Fitting an antibody to a charged surface of a DUF4160 protein

How can an antibody grip a surface where acids and lysines sit side by side, among exposed backbone groups and a few hydrophobic side chains? Each polar group it buries gives up water and needs a new partner. That was the problem posed by this site on a DUF4160 domain-containing protein from the FCB group.

Target sequence: MPTLLILFGLRFYFYSNDHEPFHIHVESSDGIAKYGIENGEVLLIKNEGLKIKDLKLAESIIEENKEIFEKEWNRFFGKDA

Starting antibody Fv: VH: QVQLVQSGAEVKKPGASVKVSCKAFGYTFTDHRMHWVRQAPGQGLEWVGWISPEYDKTNYAQKFQGRVTMTRDTSISTAYMELSRLRSDDTAVYYCARLGFIYSNMDIWGQGTMVTVSS VL: DIQMTQSPSSVSASVGDRVTIACRASESDDDDLNWYQQRPGKAPQLLIYAADNLESGVPSRFSGSGSGTDFTLTINSLQPEDFATYYCQQHKNGIYTFGGGTKLEIK

Predicted complex (target, then binder):
């Protein structure tokens, strides 16, 4: 639920109910997509309606901020508190 | 082997409600939005709305707001569309259609359900 | 909402002809316009996505082009199975809009 960044009409946030791996959700007025990071690579896990240009833009923004996002994930979900 | 299978044809009187089902096979039901699209006899395609099975979120065309309800049962991979206060111009074939994974396209369609509203 | 205008509303053509169908959006969006084919009595089927990408199994005689607000579907060398109605479709802000359709009839 915490918002990490709002940029270019895209909202980046965490949404996890369980022991899900690190995922970043990206929301626009068109829909929601879910991204993960595997071996340092940003991967689209799922897309529900984000436009293609917004998917590309989101990937670039996550790539630029992935260390910060991973740090916030670990802080929020209690890893090595 | 991905397919969507819809419930059978319905005949209704004005003022009644109809509930159409759409069962998904061959893919993870909660990974894709489900659209509903209708087509009156001899007419074009008209978008009714969508439901997100994972998030249980809906979005309806303004024309149907207040008369349509879209639901799902994830345990049986089935989406539903209910249209209330039926009138004769609701006579149409109602399709369910899956939203594609990457692109915002309707890549798999059900066979359609004819709903006839007549006095 | 994006409004989608298709032209012509119908066209008569012969097997072997080349046909072009136009779709105009009321506003520019990121070119994720889709085309669907609907044969008589059948459900629509995805034909082209993201303006110019053929769906798997679609013959190469079909092509899509365009950007911004103006898009076209071209069929090179019509076959008997191509006589159908064609719809363009786009979306904005979670709202999906179809064009009015173009009925392709045998001459």
């Amino acid at each position: 639920m915490p918002t990490l960044l709002i940029l270019f009409g895209l909202r980046f946030y965490f949404y996890s109910n369980d022991h899900e791996p690190f995922h970043i959700h990206v929301e626009s007025s068109d829909g929601i997509a879910k991204y993960g990071i595997e071996n340092g690579e940003v991967l689209l896990i799922k897309n529900e309606g984000l436009k293609i240009k917004d998917l590309k833009l989101a990937e670039s923004i996550i790539e630029e901020n992935k260390e910060i996002f991973e740090k916030e994930w670990n802080r929020f979900f209690g890893k090595d508190a | 082997q991905v397919q969507l299978v819809q419930s059978g044809a319905e005949v209704k009187k004005p003022g009644a409600s109809v509930k159409v089902s759409c069962k998904a096979f061959g893919y993870t039901f909660t990974d894709h939005r489900m659209h509903w699209v209708r087509q009156a006899p001899g007419q074009g395609l008209e978008w009714v709305g969508w439901i997100s099975p994972e998030y249980d979120k809906t979005n309806y065309a303004q024309k149907f707001q207040g008369r349509v309800t879209m639901t799902r049962d994830t345990s049986i991979s089935t989406a539903y569309m209910e249209l209330s206060r039926l009138r004769s111009d609701d006579t149409a074939v109602y399709y369910c259609a899956r939203l594609g994974f990457i692109y915002s396209n309707m890549d798999i369609w059900g066979q359609g359900t004819m709903v006839t509203v007549s006095s | 909402d994006i409004q989608m205008t298709q032209s012509p509303s119908s066209v008569s053509a012969s097997v072997g002809d080349r046909v072009t169908i136009a779709c105009r959006a009321s506003e520019s969006d990121d070119d994720d316009l889709n085309w669907y084919q609907q044969r008589p009595g059948k459900a629509p089927q995805l034909l082209i996505y993201a303006a110019d990408n053929l769906e798997s199994g679609v013959p190469s005689r079909f092509s899509g082009s365009g950007s911004g607000t103006d898009f076209t579907l071209t069929i090179n060398s019509l076959q008997p199975e191509d006589f159908a109605t064609y719809y363009c479709q786009q979306h904005k802000n979670g709202i999906y809009t179809f064009g009015g359709g173009t009925k392709l009839e045998i001459k």

All structures were predicted and all binding outcomes computed from them, with nothing measured. Numbering runs sequentially along each chain. Antibody residues carry HC or LC, for heavy or light chain, and all others belong to the target.

The first design carried HC p.Ser52His/p.Glu54Gly. HC Ser52 had hydrogen-bonded to Glu48, while HC Glu54, close to that same acid, had formed a salt bridge with Lys46. Predicted binding was far weaker than at the start. No reliable pose emerged, so the loss of those polar partners was only a possible explanation.

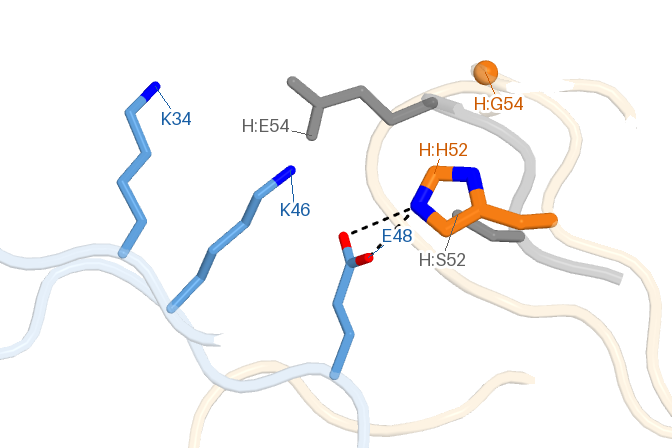
HC p.Ser52His/p.Glu54Gly near target Lys34, Lys46 and Glu48, with old side chains gray, new ones orange and target residues blue. These views use one predicted model apiece and draw its polar contacts as dashes; some don't hold up in repeat predictions, and the text doesn't count them.

Next came LC p.Asp32Ile/p.Gly94Tyr, replacing an aspartate paired with Lys51 and a glycine that grazed Ser29 and Asp30. Predicted affinity decreased relative to the start. LC Ile32 lay against Lys51 and Ile52, and LC Tyr94 hydrogen-bonded to Glu27 and nearby backbone. These gains perhaps failed to repay the lost salt bridge.

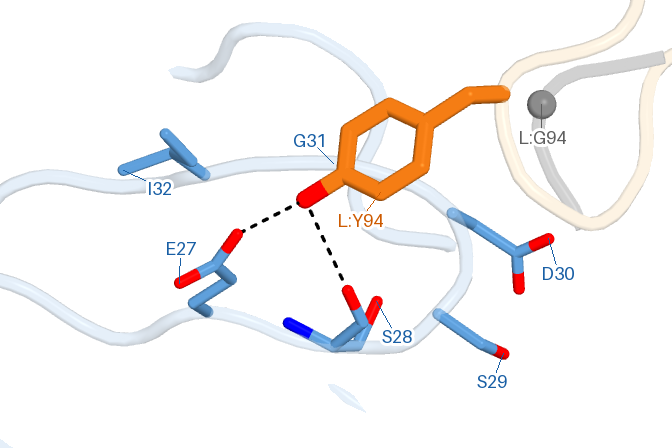
LC p.Gly94Tyr beside target Glu27 through Ile32.

Another design combined HC p.Leu99Tyr/p.Ser104Asp with LC p.Asp30Trp. The leucine had rested on Glu48, the serine had brushed Gly49 and Leu50, and the aspartate had touched Lys51 and Lys53. The modelled interface deteriorated. HC Tyr99 reached the Gly49 backbone, but HC Asp104 found no lasting partner and LC Trp30 kept only Lys53. HC Arg33 also lost its salt bridge to Glu48, a plausible cost.

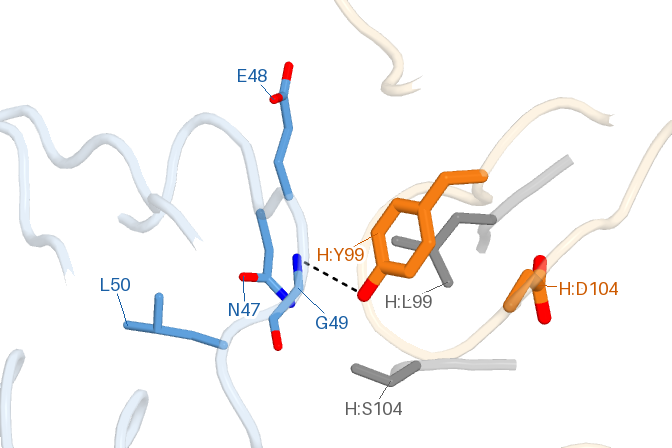
HC p.Leu99Tyr/p.Ser104Asp beside target Asn47 through Leu50.

HC p.Tyr55Glu with LC p.Gly94Phe changed a ring lying against Tyr15, Ile32 and Glu48, and the glycine near Ser29 and Asp30. This design was expected to be a weaker binder. HC Glu55 hydrogen-bonded to Tyr15, and LC Phe94 covered Ser29 through Ile32. Trading aromatic packing for another acid near Glu48 may have outweighed both.

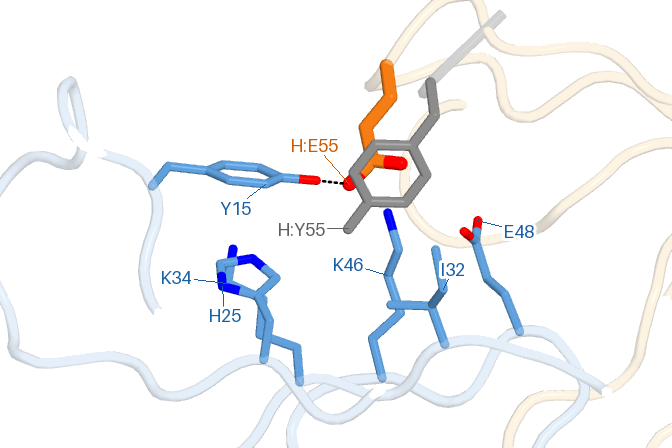
HC p.Tyr55Glu among target Tyr15, Ile32 and Glu48.

HC p.Ile102Tyr/p.Ser104Asn altered the third heavy-chain loop, where the isoleucine had touched Leu44 and bonded through its backbone to Asn47, and the serine had skimmed Gly49 and Leu50. Predicted affinity increased, making this the best design so far. HC Tyr102 spread across Leu44, Ile52 and Leu55, while HC Asn104 hydrogen-bonded to Asn47 and the backbone of Gly49 and Leu50. A ring suits a hydrophobic patch and an amide suits exposed backbone, so either could have helped. Both were carried forward.

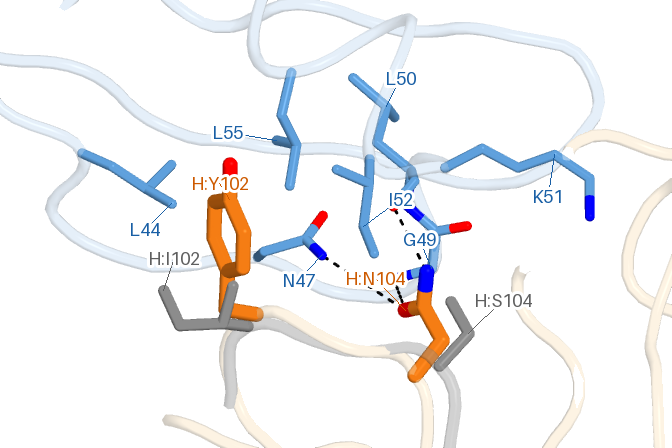
HC p.Ile102Tyr/p.Ser104Asn with target Leu44, Asn47, Gly49, Leu50, Ile52 and Leu55.

On that background came HC p.Arg33His/p.Tyr55Trp/p.Asn104Leu. The arginine had bonded to the backbone of Asp30 and Glu48, the tyrosine to His25, and the asparagine to Asn47, Gly49 and Leu50. Predicted binding was much weaker. No dependable pose was available to explain it, though leucine's side chain cannot replace an amide's hydrogen bonds.

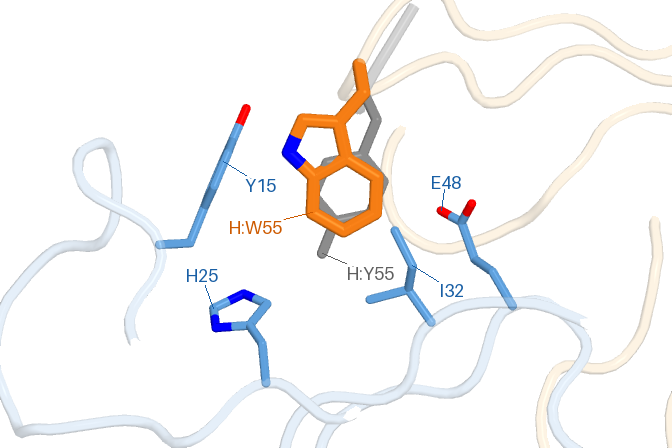
HC p.Tyr55Trp, laid onto the earlier design's pose, near target Tyr15, His25, Ile32 and Glu48.

HC p.Arg33Gly with LC p.Asp29Val/p.Asp32Glu changed the same arginine and both aspartates paired with Lys51. The modelled interface deteriorated sharply. LC Glu32 kept its salt bridge, but LC Val29 made no stable contact, and HC Gly33 offered only a backbone bond to Glu48. Losing the arginine, the charge at LC position 29, or both probably mattered.

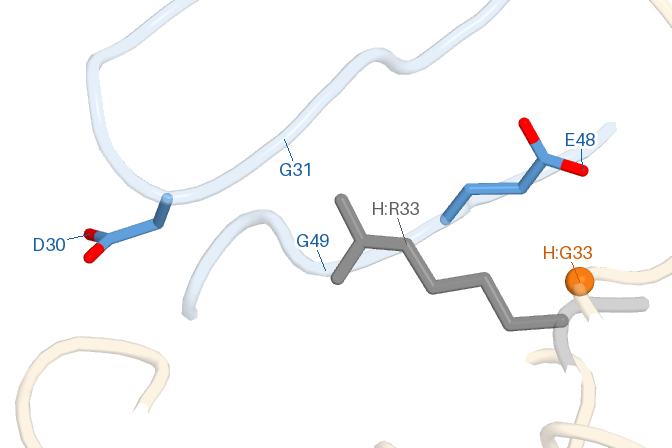
HC p.Arg33Gly near target Asp30, Gly31, Glu48 and Gly49.

HC p.Leu99Tyr was then paired with LC p.Asn93Gln. The leucine had met Glu48, and the asparagine had hydrogen-bonded to Ser29 and, through its backbone, Asp30. Predicted affinity decreased greatly. HC Tyr99 again reached Gly49, while LC Gln93 lost the Ser29 bond. Bonds from HC Arg33 to Asp30 and HC Phe101 to Asn47 also vanished, suggesting that the larger side chains disturbed their surroundings.

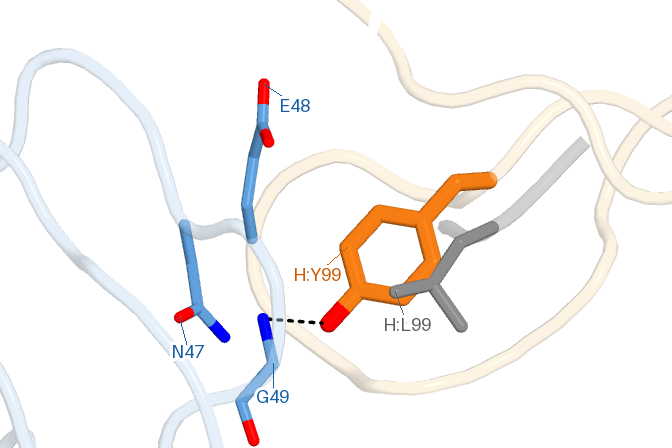
HC p.Leu99Tyr against target Asn47, Glu48 and Gly49.

LC p.Asp30Gln/p.Gly94Tyr replaced an acid that touched Lys51 and paired with Lys53, along with the glycine beside Ser29 and Asp30. Predicted binding was weaker. LC Gln30 hydrogen-bonded to Asp54, and LC Tyr94 lay over Ser29 through Gly31. The missing salt bridge may have been responsible, or the loss of HC Arg33's bond to Asp30.

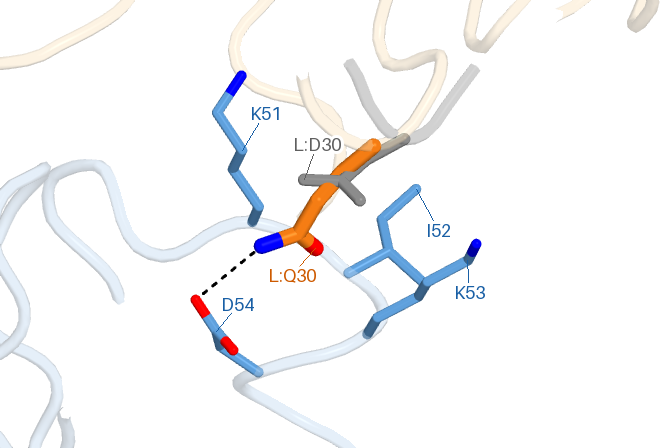
LC p.Asp30Gln beside target Lys51 through Asp54.

In HC p.Arg33Tyr/p.Glu54Tyr/p.Tyr102Ile, the outgoing residues had respectively held the Asp30 and Glu48 backbone, paired with Lys46, and covered the hydrophobic patch. The result was expected to be a weaker binder. HC Tyr33 still bonded to Glu48 and HC Tyr54 reached Asp18, but the Lys46 salt bridge was gone and HC Ile102 missed Ile52 and Leu55. Either loss could have contributed.

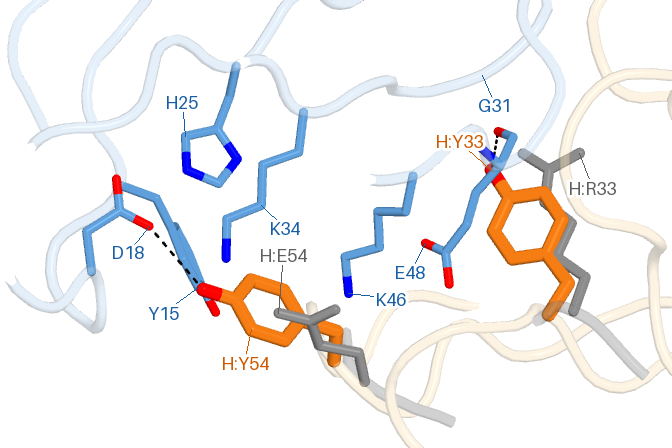
HC p.Arg33Tyr/p.Glu54Tyr with target Tyr15, Asp18, His25, Lys46 and Glu48.

The single mutation LC p.Asp32Glu lengthened an acid that had formed a salt bridge with Lys51. The modelled interface improved, and this became the best design so far. In place of that bridge, LC Glu32 nestled against Lys51 and Ile52 and hydrogen-bonded to the Ile52 backbone. The extra methylene apparently let it reach the start of the target's helix.

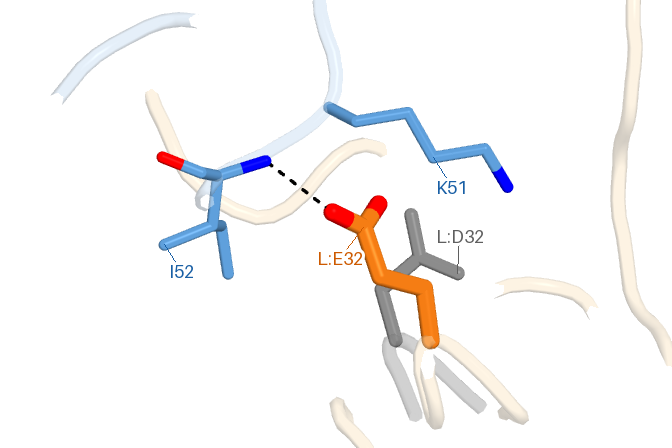
LC p.Asp32Glu beside target Lys51 and Ile52.

With that glutamate retained, LC p.Gly94Glu added a side chain where glycine had scarcely met Ser29 and Asp30. Predicted affinity was essentially unchanged, and the mutation was not kept. LC Glu94 touched Asp30 and Gly31. A salt bridge appeared between HC Arg33 and Glu48 while another, between HC Lys57 and Glu27, disappeared, perhaps an even trade.

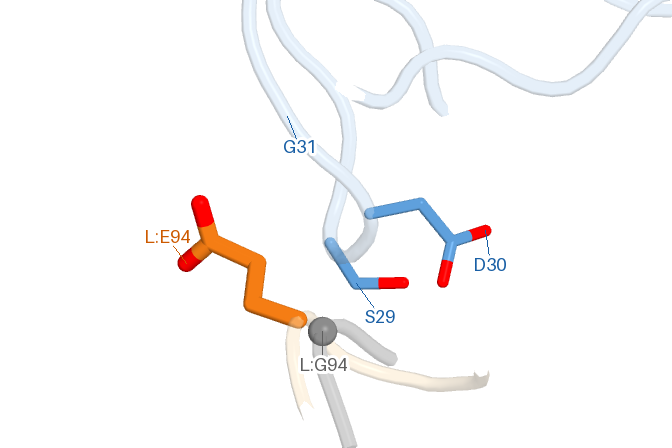
LC p.Gly94Glu near target Ser29, Asp30 and Gly31.

HC p.Gly100Ala/p.Phe101Lys/p.Met106Phe followed. Only the phenylalanine had made steady contact, lying along Leu44, Ile45 and Lys46 with a backbone bond to Asn47. Predicted binding was stronger, and all three mutations joined the best design so far. HC Lys101 touched Lys46 and paired backbone to backbone with Asn47, which also gained a bond from the HC Tyr102 backbone. HC Ala100 only grazed Asn47, and HC Phe106 had no consistent target contact. The loop may have been better seated, though the contacts did not settle why.

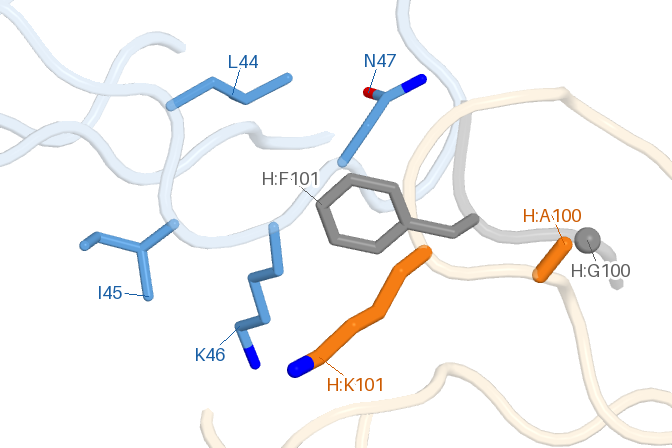
HC p.Gly100Ala/p.Phe101Lys along target Leu44 through Asn47.

HC p.Ser52Glu/p.Glu54Met/p.Tyr55Phe altered the second heavy-chain loop. The serine had bonded to Glu48, the glutamate had paired with Lys34 and Lys46, and the tyrosine had bonded to His25 amid Tyr15, Ile32 and Glu48. Predicted affinity decreased steeply. HC Glu52 pressed against Glu48, HC Met54 had no steady partner, and HC Phe55 retained only Tyr15. Charge repulsion probably compounded the lost polar contacts.

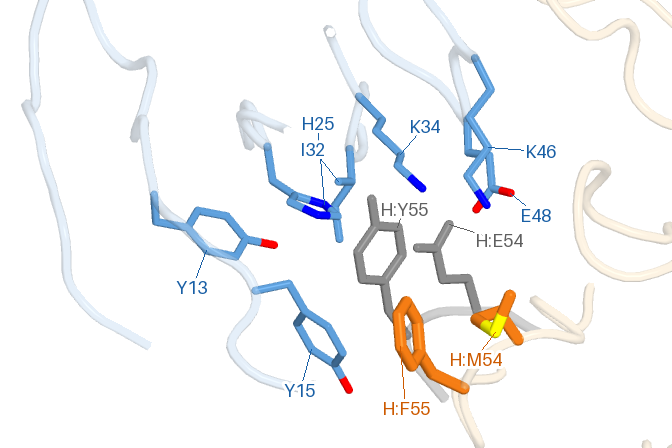
HC p.Glu54Met/p.Tyr55Phe among target Tyr15, His25, Lys34, Lys46 and Glu48.

HC p.Asp31Tyr with LC p.Gly94Leu replaced an aspartate just within reach of Lys46 and a glycine whose backbone now bonded to Asp30. Predicted binding stayed about the same, and neither was retained. HC Tyr31 leaned on Ile45 and Lys46, and LC Leu94 on Asp30. The added packing may have been offset by HC Lys57 losing Glu27 and Ile32.

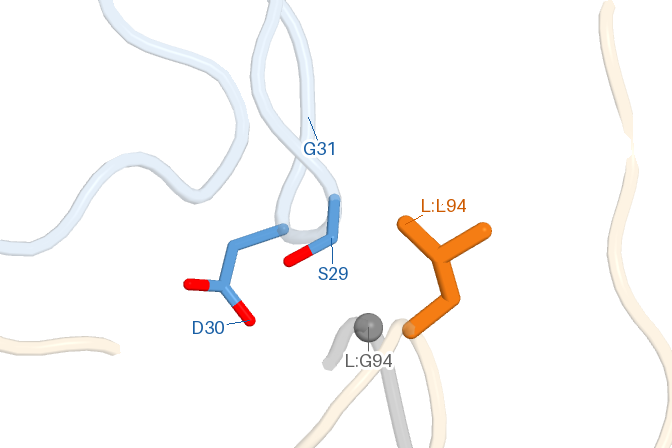
LC p.Gly94Leu near target Ser29, Asp30 and Gly31.

LC p.Asp30Leu/p.His91Tyr changed the acid paired with Lys53 and a histidine resting on Lys51. The modelled interface deteriorated. LC Tyr91 preserved the histidine's contacts, and LC Leu30 touched both lysines without balancing their charge. That seemed a likely cost, although HC Asn104 also lost its bond to Asn47.

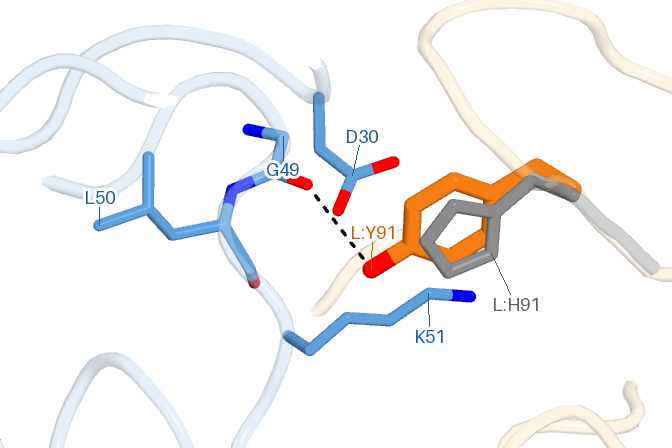
LC p.His91Tyr with target Asp30, Gly49, Leu50 and Lys51.

The best design overall thus carried HC p.Gly100Ala/p.Phe101Lys/p.Ile102Tyr/p.Ser104Asn/p.Met106Phe and LC p.Asp32Glu. Its interface was modelled with confidence, and it was expected to be a far stronger binder than the starting antibody.

Final sequence: VH: QVQLVQSGAEVKKPGASVKVSCKAFGYTFTDHRMHWVRQAPGQGLEWVGWISPEYDKTNYAQKFQGRVTMTRDTSISTAYMELSRLRSDDTAVYYCARLAKYYNNFDIWGQGTMVTVSS VL: DIQMTQSPSSVSASVGDRVTIACRASESDDDELNWYQQRPGKAPQLLIYAADNLESGVPSRFSGSGSGTDFTLTINSLQPEDFATYYCQQHKNGIYTFGGGTKLEIK

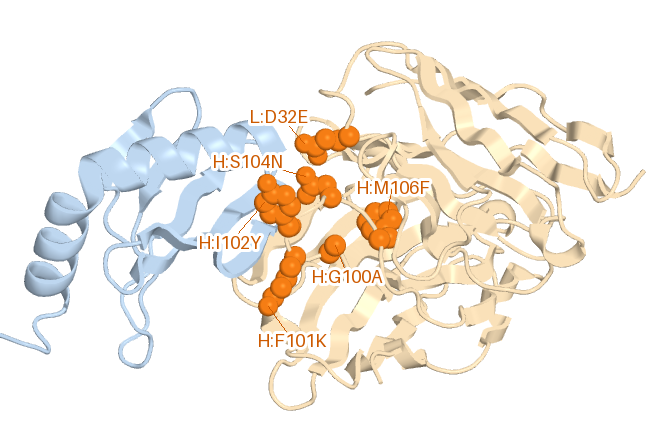
The whole final complex, with the target pale blue, the antibody pale orange and side chains that differ from the start as orange spheres.

What, then, did this target want? The predictions favored surrounding Glu48 with HC Arg33, a small hydroxyl at HC Ser52 and an aliphatic side chain at HC Leu99. Nearby, they favored an acid at HC Glu54 for Lys34 and Lys46, and a hydrogen-bonding ring at HC Tyr55. In the third heavy-chain loop they preferred aromatic HC Tyr102 over the hydrophobic patch together with the amide of HC Asn104 against exposed backbone, and HC Ala100, HC Lys101 and HC Phe106 as a group. Around Lys51 through Lys53 they favored acids, namely LC Asp29, LC Asp30 and the longer LC Glu32, the only gain traced to a single mutation. LC Asn93 supplied hydrogen bonds to Ser29 and Asp30.

The predictions went against designs that removed those charges, put an acid against Glu48, or placed an aromatic ring at HC position 99 or LC position 94, although these changes always came with others. Added bulk generally did not make up for a lost polar partner.